The starting design is a 68-residue minibinder against a metal-dependent hydrolase from Rothia. One of its strands pairs with a target strand, while an acidic helix lies along a basic target loop. All structures and binding outcomes here are computed, not measured.

Target sequence: MSPSRREEILPATATRPEVVVVRSARRTKTVSARMEDGGRVRLLVPEATSRAEIAEYLEKLLPSIMRQQERKRTQKKKFASDDFLLARARDVQKNFLPELARLPDSIRWVTNQKSRWGSATPSQGRVRISHVLQGAPDYVLEFVLHHELCHFLEANHNRRFKALESRYPRKAEAEAFLAGVTFAHRGS

Starting binder: QNFYTPFVLRRGKKGGFTMFPFLFDEEDEELEEELAELLDEEELDEEEEIEEEDGQELLEKLKKKKKQ

Predicted structure:
Amino acid sequence: MSPSRREEILPATATRPEVVVVRSARRTKTVSARMEDGGRVRLLVPEATSRAEIAEYLEKLLPSIMRQQERKRTQKKKFASDDFLLARARDVQKNFLPELARLPDSIRWVTNQKSRWGSATPSQGRVRISHVLQGAPDYVLEFVLHHELCHFLEANHNRRFKALESRYPRKAEAEAFLAGVTFAHRGS
Amino acid sequence: QNFYTPFVLRRGKKGGFTMFPFLFDEEDEELEEELAELLDEEELDEEEEIEEEDGQELLEKLKKKKKQ
Repeated sequence: MSPSRREEILPATATRPEVVVVRSARRTKTVSARMEDGGRVRLLVPEATSRAEIAEYLEKLLPSIMRQQERKRTQKKKFASDDFLLARARDVQKNFLPELARLPDSIRWVTNQKSRWGSATPSQGRVRISHVLQGAPDYVLEFVLHHELCHFLEANHNRRFKALESRYPRKAEAEAFLAGVTFAHRGS
Repeated sequence: QNFYTPFVLRRGKKGGFTMFPFLFDEEDEELEEELAELLDEEELDEEEEIEEEDGQELLEKLKKKKKQ
């Protein structure tokens, strides 16, 4: 730790997190702040900064820091979930639906489709998968994705659609699993 | 890729504030201090918070000045 840097801990209060104030002899005007991984705010200030000035800076900075943290949390959660769906959809496309030139623009988990496992809106490039399938065996999720991707090649459940759908090798097993989930939901 | 986005706060000429995020490729307090020194030399107008794109543009200009 350099002798030119001093740290002071401001304890957390009911309205804000703990703050570490770091004084820098290299600064004359510029203040900066960020959220540390543990939820503490790190505030870097000029060495001569008064306690009144620190309070003023925190009042200005904290709303933006907290908003940024929430945005990062939401973005990280979305990417982890959507990335898993995308990876499965890409495998299905490569292995079973090479006619599909590109994946849909959006493939997402949703919470408002309890009676349907998934849906496709080809005109909007959109696939939605019910959150109840989170944690299901990969072959179940892959079959549901396969089914929805078939709608991008054939809109109706006609002969061609059924031929495309049957390319997924564990279709019958996935259907049996889904029937079991439907039965369990009716009994709860 | 780890992004590190501290917020910068500067008092302007008329006593108000300008605030914006810095975007770094990784956590580097030494680089943050170097850019703060360069930013200390700049005149800034008062704004509540500028857009991230404008802050990123300023950061790129400061990096070019440091390279000289």

Binder Phe7 and Leu9 make backbone hydrogen bonds to target Ala33 and Val31 and, with binder Phe17 and Met19, rest their side chains on a target helix. Binder Glu30, Glu32, Glu33, Glu37 and Asp40 engage the target loop from Arg26 to Thr30. Each variant mutates the working design, meaning the best binder so far, and is compared with it.

Binder Pro6, in the first strand, only grazes target Ala33 and Arg34. Any binding penalty from Pro6Val? None; it's a predicted bonus, and Val6 joins the working design. Valine packs against target Arg34, and its branched side chain and free backbone NH probably suit a strand better than proline's ring does.

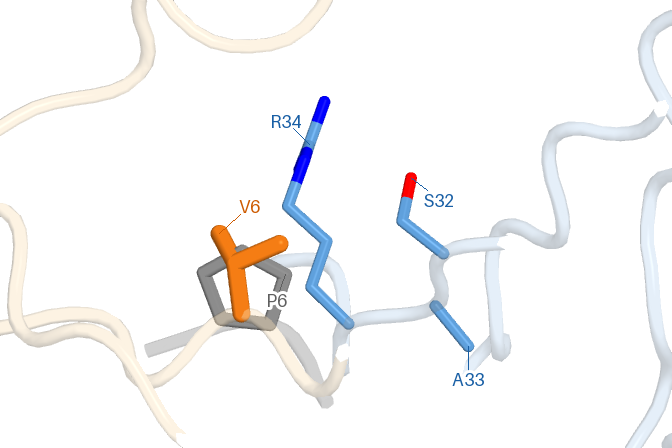
Pro6Val overlaid near target Ser32, Ala33 and Arg34, with the old side chain gray, the new one orange and target residues blue. The close-ups each come from a single predicted structure, whose polar contacts are dashed; the text goes by what most predictions agree on, which may be fewer bonds.

Binder Phe24 sits in a loop without lasting target contact. Is Phe24Met positive, negative or null for affinity? Null, the prediction says, so Phe24 stays. Methionine also fails to engage the target, which likely explains the indifference.

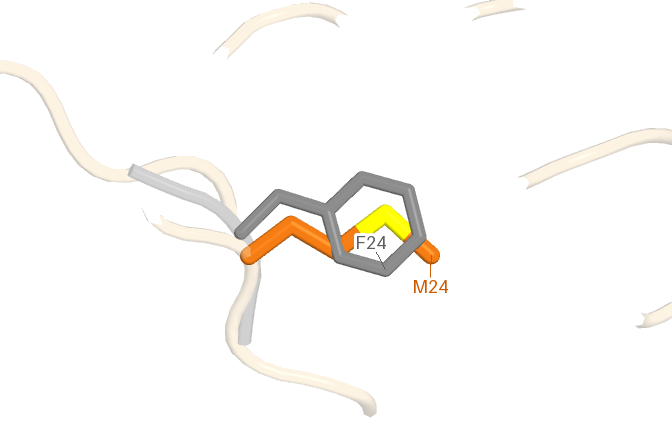
Phe24Met overlaid, with no target residue near enough to draw.

Its loop neighbor Asp25 also has no regular partner on the target. In what direction, if any, would Asp25Glu move binding? No direction; predicted binding stays put, and Asp25 remains. Glutamate keeps the charge and finds no partner despite its longer reach.

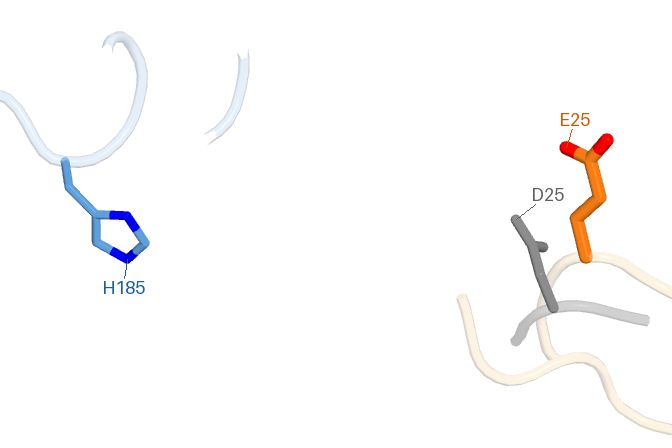
Asp25Glu, shown with target His185.

Binder loop residues Asp25 and Asp28 have no hold on the target, while Ala36, in the first helix, rests against target Arg27 and Thr30. Any penalty from combining Asp25Lys, Asp28Tyr and Ala36Ser? Yes, a predicted penalty, and all are dropped. Lys25 brushes target Met35, Tyr28 hydrogen-bonds to target Ser32, and Ser36 keeps alanine's packing while adding a backbone bond to target Thr30. However, the binder shifts and loses hydrogen bonds to target Gln68 and Lys72. That shift may outweigh the gains, though no single mutation can be blamed.

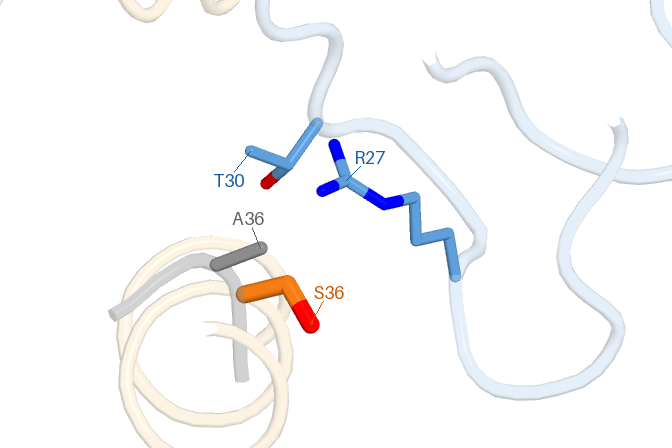
Ala36Ser beside target Arg27 and Thr30.

Binder Leu59, in the second helix, makes no sustained target contact. How does Leu59Lys rate for affinity? Most likely null, by prediction, and it is not kept. Lysine likewise stays off the interface, and the loss of binder Glu32's salt bridge to target Arg27 has no evident cost.

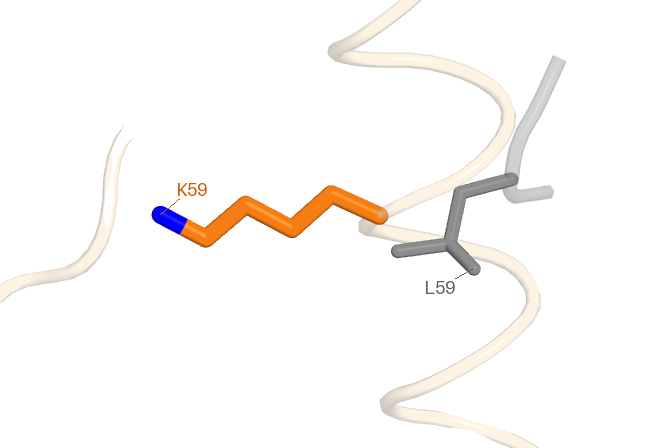
Leu59Lys overlaid, with no target residue in range.

Binder Asp40, in the first helix, hydrogen-bonds to the backbone of target Thr28, Lys29 and Thr30 and to both threonine side chains. Which way, if any, would Asp40Glu move binding? Downward in the model, so Asp40 stays. Glutamate preserves those bonds and packs more widely, but binder Glu27 loses its salt bridge to target Arg34, and binder Phe3 its backbone bond to target Lys72. Fitting a longer side chain into the same loop may displace other parts of the binder.

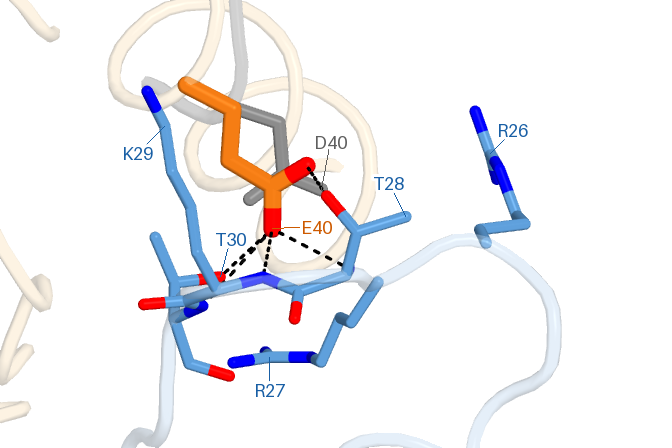
Asp40Glu against the target loop from Arg26 to Thr30.

Binder loop residue Glu49 hydrogen-bonds to target Ser64 and pairs with target Arg67. Any penalty from Glu49Leu? None is predicted, and no bonus either, so Glu49 remains. Leucine gives up both contacts, suggesting that they contribute little.

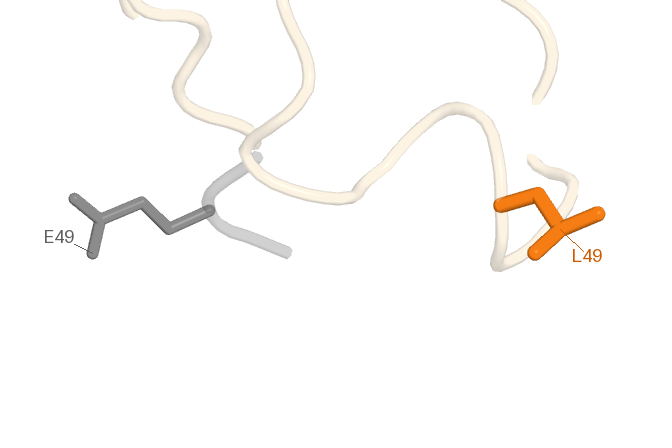
Glu49Leu overlaid, with no target residue close enough to show.

Binder Gly55 lies in the second helix, off the interface. Is Gly55Ala positive, negative or null? Positive for predicted affinity, and Ala55 is carried forward. Alanine has no target partner either. Elsewhere, binder Ala36 gains a backbone bond to target Thr30 while other contacts lapse, so the contacts offer no clear explanation. Alanine favors helices more than glycine does and may steady the fold.

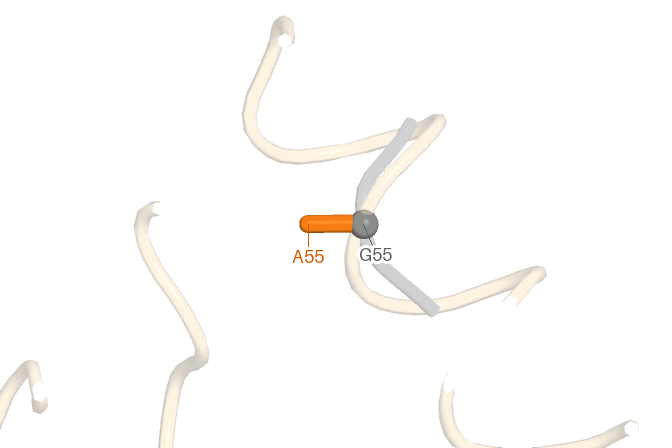
Gly55Ala overlaid, with no target residue nearby.

Binder Glu32, in the first helix, now hydrogen-bonds to target Ser32 and forms a salt bridge with target Arg34. In what direction would Glu32Ile move binding? Neither way, as computed, and Glu32 stays. Isoleucine only skims target Arg27 and Ser32, while binder Leu39 regains contact with target Thr30. The glutamate's bonds seem dispensable, or else are compensated.

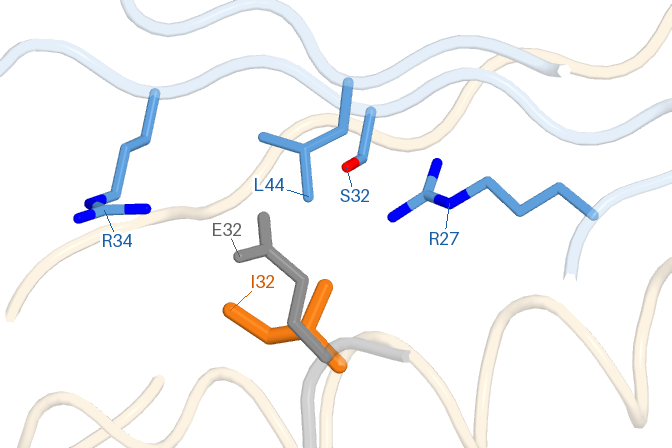
Glu32Ile among target Arg27, Ser32, Arg34 and Leu44.

In the binder, loop residue Tyr4 leans on target Arg34, second-strand Met19 touches target Leu61, and first-helix Glu29 pairs with target Arg42. Any penalty from Tyr4Pro, Met19Gln and Glu29Trp together? None; the model gives a bonus, and all enter the working design. Pro4 makes only glancing contact with target Gln68. Gln19 still touches target Leu61 and adds hydrogen bonds to the target's Ser64 and Lys60 backbone, while Trp29 settles on target Leu44. The new bonds or the new packing could help, but this variant cannot apportion credit.

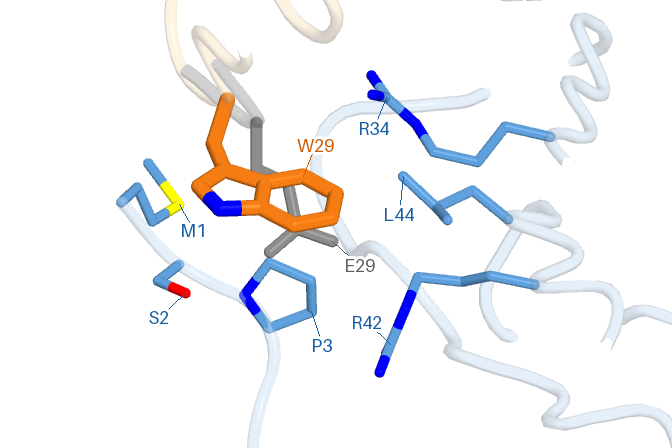
Glu29Trp with target residues including Arg34, Arg42 and Leu44.

Binder loop residue Phe3 lies against target Gln68, Arg71, Lys72 and Gln75. Binder Leu9 pairs with target Val31 and nestles among target Tyr57, Lys60 and Leu61, while binder Glu32 bonds to target Arg27, Ser32 and Arg34. How do Phe3Trp, Leu9Tyr and Glu32Trp together rate for affinity? Strongly negative in the prediction, and none is kept. The binder can no longer be placed reliably, so its new contacts are unknown. Larger rings may crowd the interface, perhaps at position 9, but the effects are not separated.

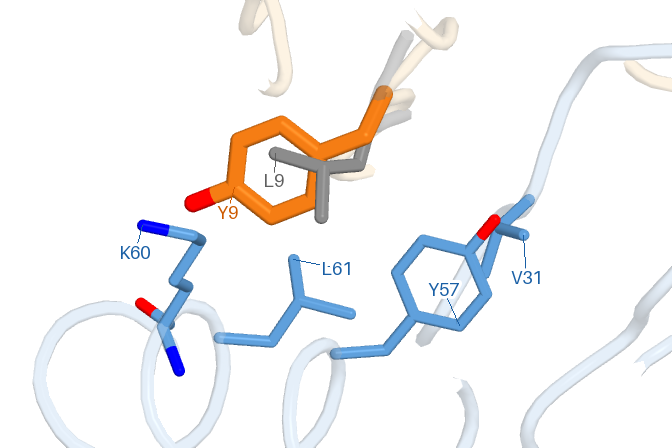
Leu9Tyr with target Val31, Tyr57, Lys60 and Leu61.

Binder Arg10, in the first strand, lies against target Lys29 and Thr30 despite sharing the lysine's charge. Which way would Arg10Glu move binding? Sharply downward, by prediction, so Arg10 stays. Glutamate does form a salt bridge with target Lys29, but it leaves target Thr30. Binder Arg11 and Phe17 also lose target Glu56, and binder Leu9 loses target Lys60. The new attraction may draw the strand toward the target's loop and away from its helix.

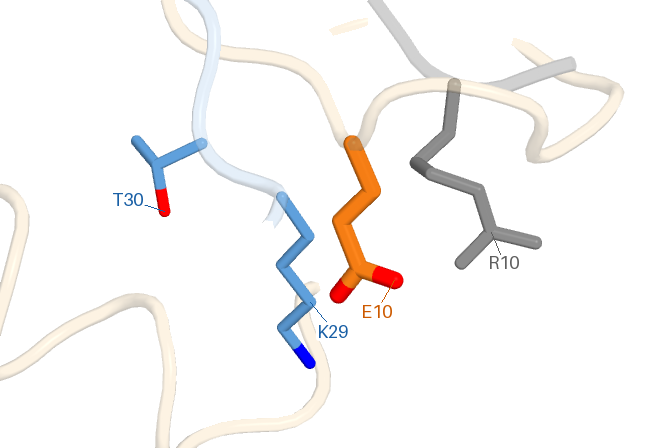
Arg10Glu beside target Lys29 and Thr30.

Binder Trp29 rests on target Leu44. Any penalty from the reversal Trp29Glu? None is computed, nor any bonus, so the working design keeps Trp29. Glutamate also touches target Leu44 and forms salt bridges with target Arg34 and Arg42. Either residue seems to serve, which points to Tyr4Pro, Met19Gln or both as the source of the earlier gain.

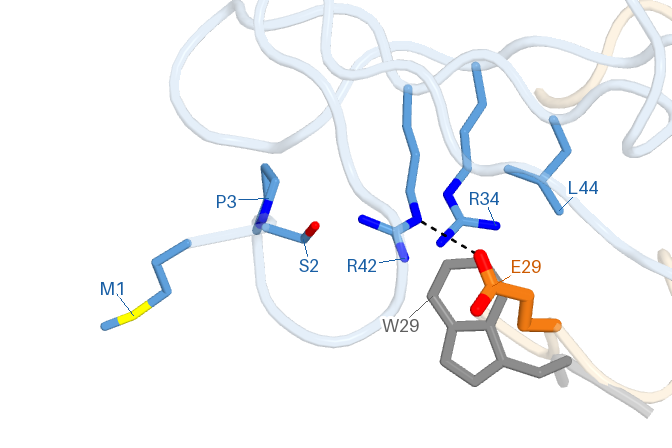
Trp29Glu with target residues including Arg34, Arg42 and Leu44.

Binder Glu33, in the first helix, hydrogen-bonds to target Ser24, lies along target Arg26 and pairs with target Arg27. Is Glu33His positive, negative or null? Strongly negative for modelled affinity, and Glu33 is retained. Histidine keeps only the packing against target Arg26, and binder Glu30 and Glu32 lose salt bridges too. The carboxylate probably anchors this stretch of helix to the basic loop.

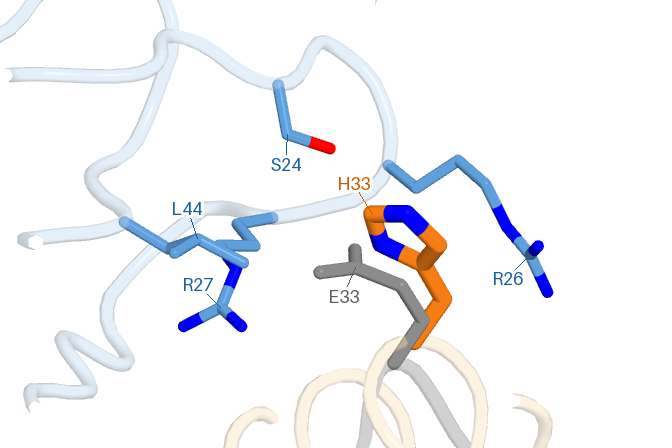
Glu33His among target Ser24, Arg26, Arg27 and Leu44.

Binder helix residues Glu30, Glu33 and Glu52 form salt bridges with target Arg26, Arg27 and Arg71, respectively. Where would Glu30Arg, Glu33Arg and Glu52Ile together move binding? Far downward in the prediction, and all are discarded. No dependable binding arrangement emerges. Arginines facing an arginine-rich loop plausibly repel it, although losing Glu52 may also matter.

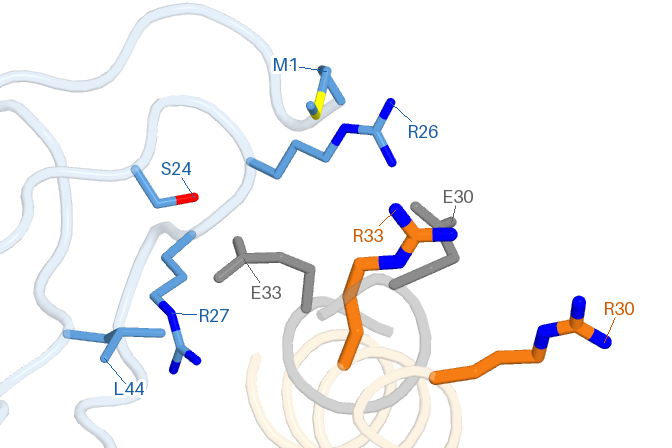
Glu30Arg and Glu33Arg with target residues including Ser24, Arg26 and Arg27.

Given binder Glu33's contacts with target Ser24, Arg26 and Arg27, is there any penalty from Glu33Arg alone? Yes, a penalty is predicted, and the working design stands. Arginine still lies along target Arg26, now placing like charges together, and the bonds to target Ser24 and Arg27 vanish. Histidine fares badly too, so losing the carboxylate is the likely common cause. The steeper fall with Glu30Arg and Glu52Ile included suggests that one or both add harm.

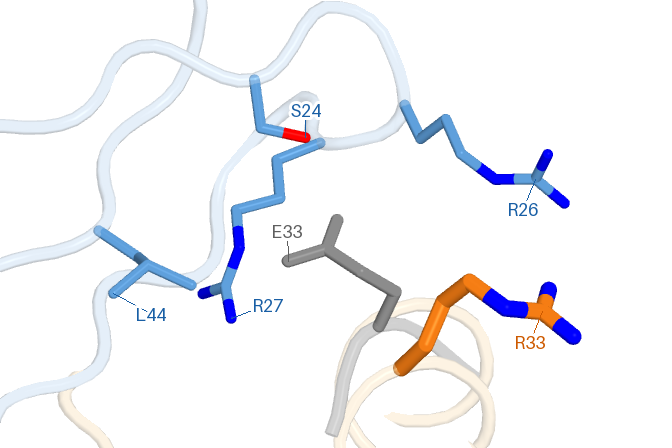
Glu33Arg among target Ser24, Arg26, Arg27 and Leu44.

The best design overall carries Tyr4Pro, Pro6Val, Met19Gln, Glu29Trp and Gly55Ala. It is predicted to bind far better than the start, through a confidently modelled interface.

Final binder: QNFPTVFVLRRGKKGGFTQFPFLFDEEDWELEEELAELLDEEELDEEEEIEEEDAQELLEKLKKKKKQ

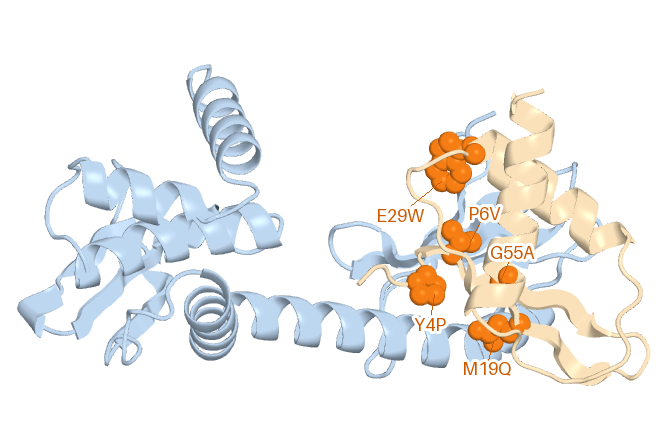
The final complex, with the target pale blue, the binder pale orange and side chains that differ from the start as orange spheres.

Against this target, the predictions favor a binder strand that pairs with target Val31 and Ala33, with valine rather than proline at position 6. Hydrophobic binder residues Phe3, Phe7, Leu9 and Phe17 cover the target helix, where binder Gln19 can add hydrogen bonds and binder Arg11 meets target Glu56. Facing the target's basic loop, the predictions favor an acidic helix, especially glutamate at binder position 33 and the shorter aspartate at 40. Off the interface, alanine is preferred to glycine at 55.

Binder positions 29, 32 and 49 each tolerate a nonpolar replacement. The predictions disfavor histidine or arginine at 33, a longer acid at 40, and bulky aromatics at 3, 9 and 32 all at once. They also disfavor turning binder Arg10 into glutamate, even though that creates a salt bridge.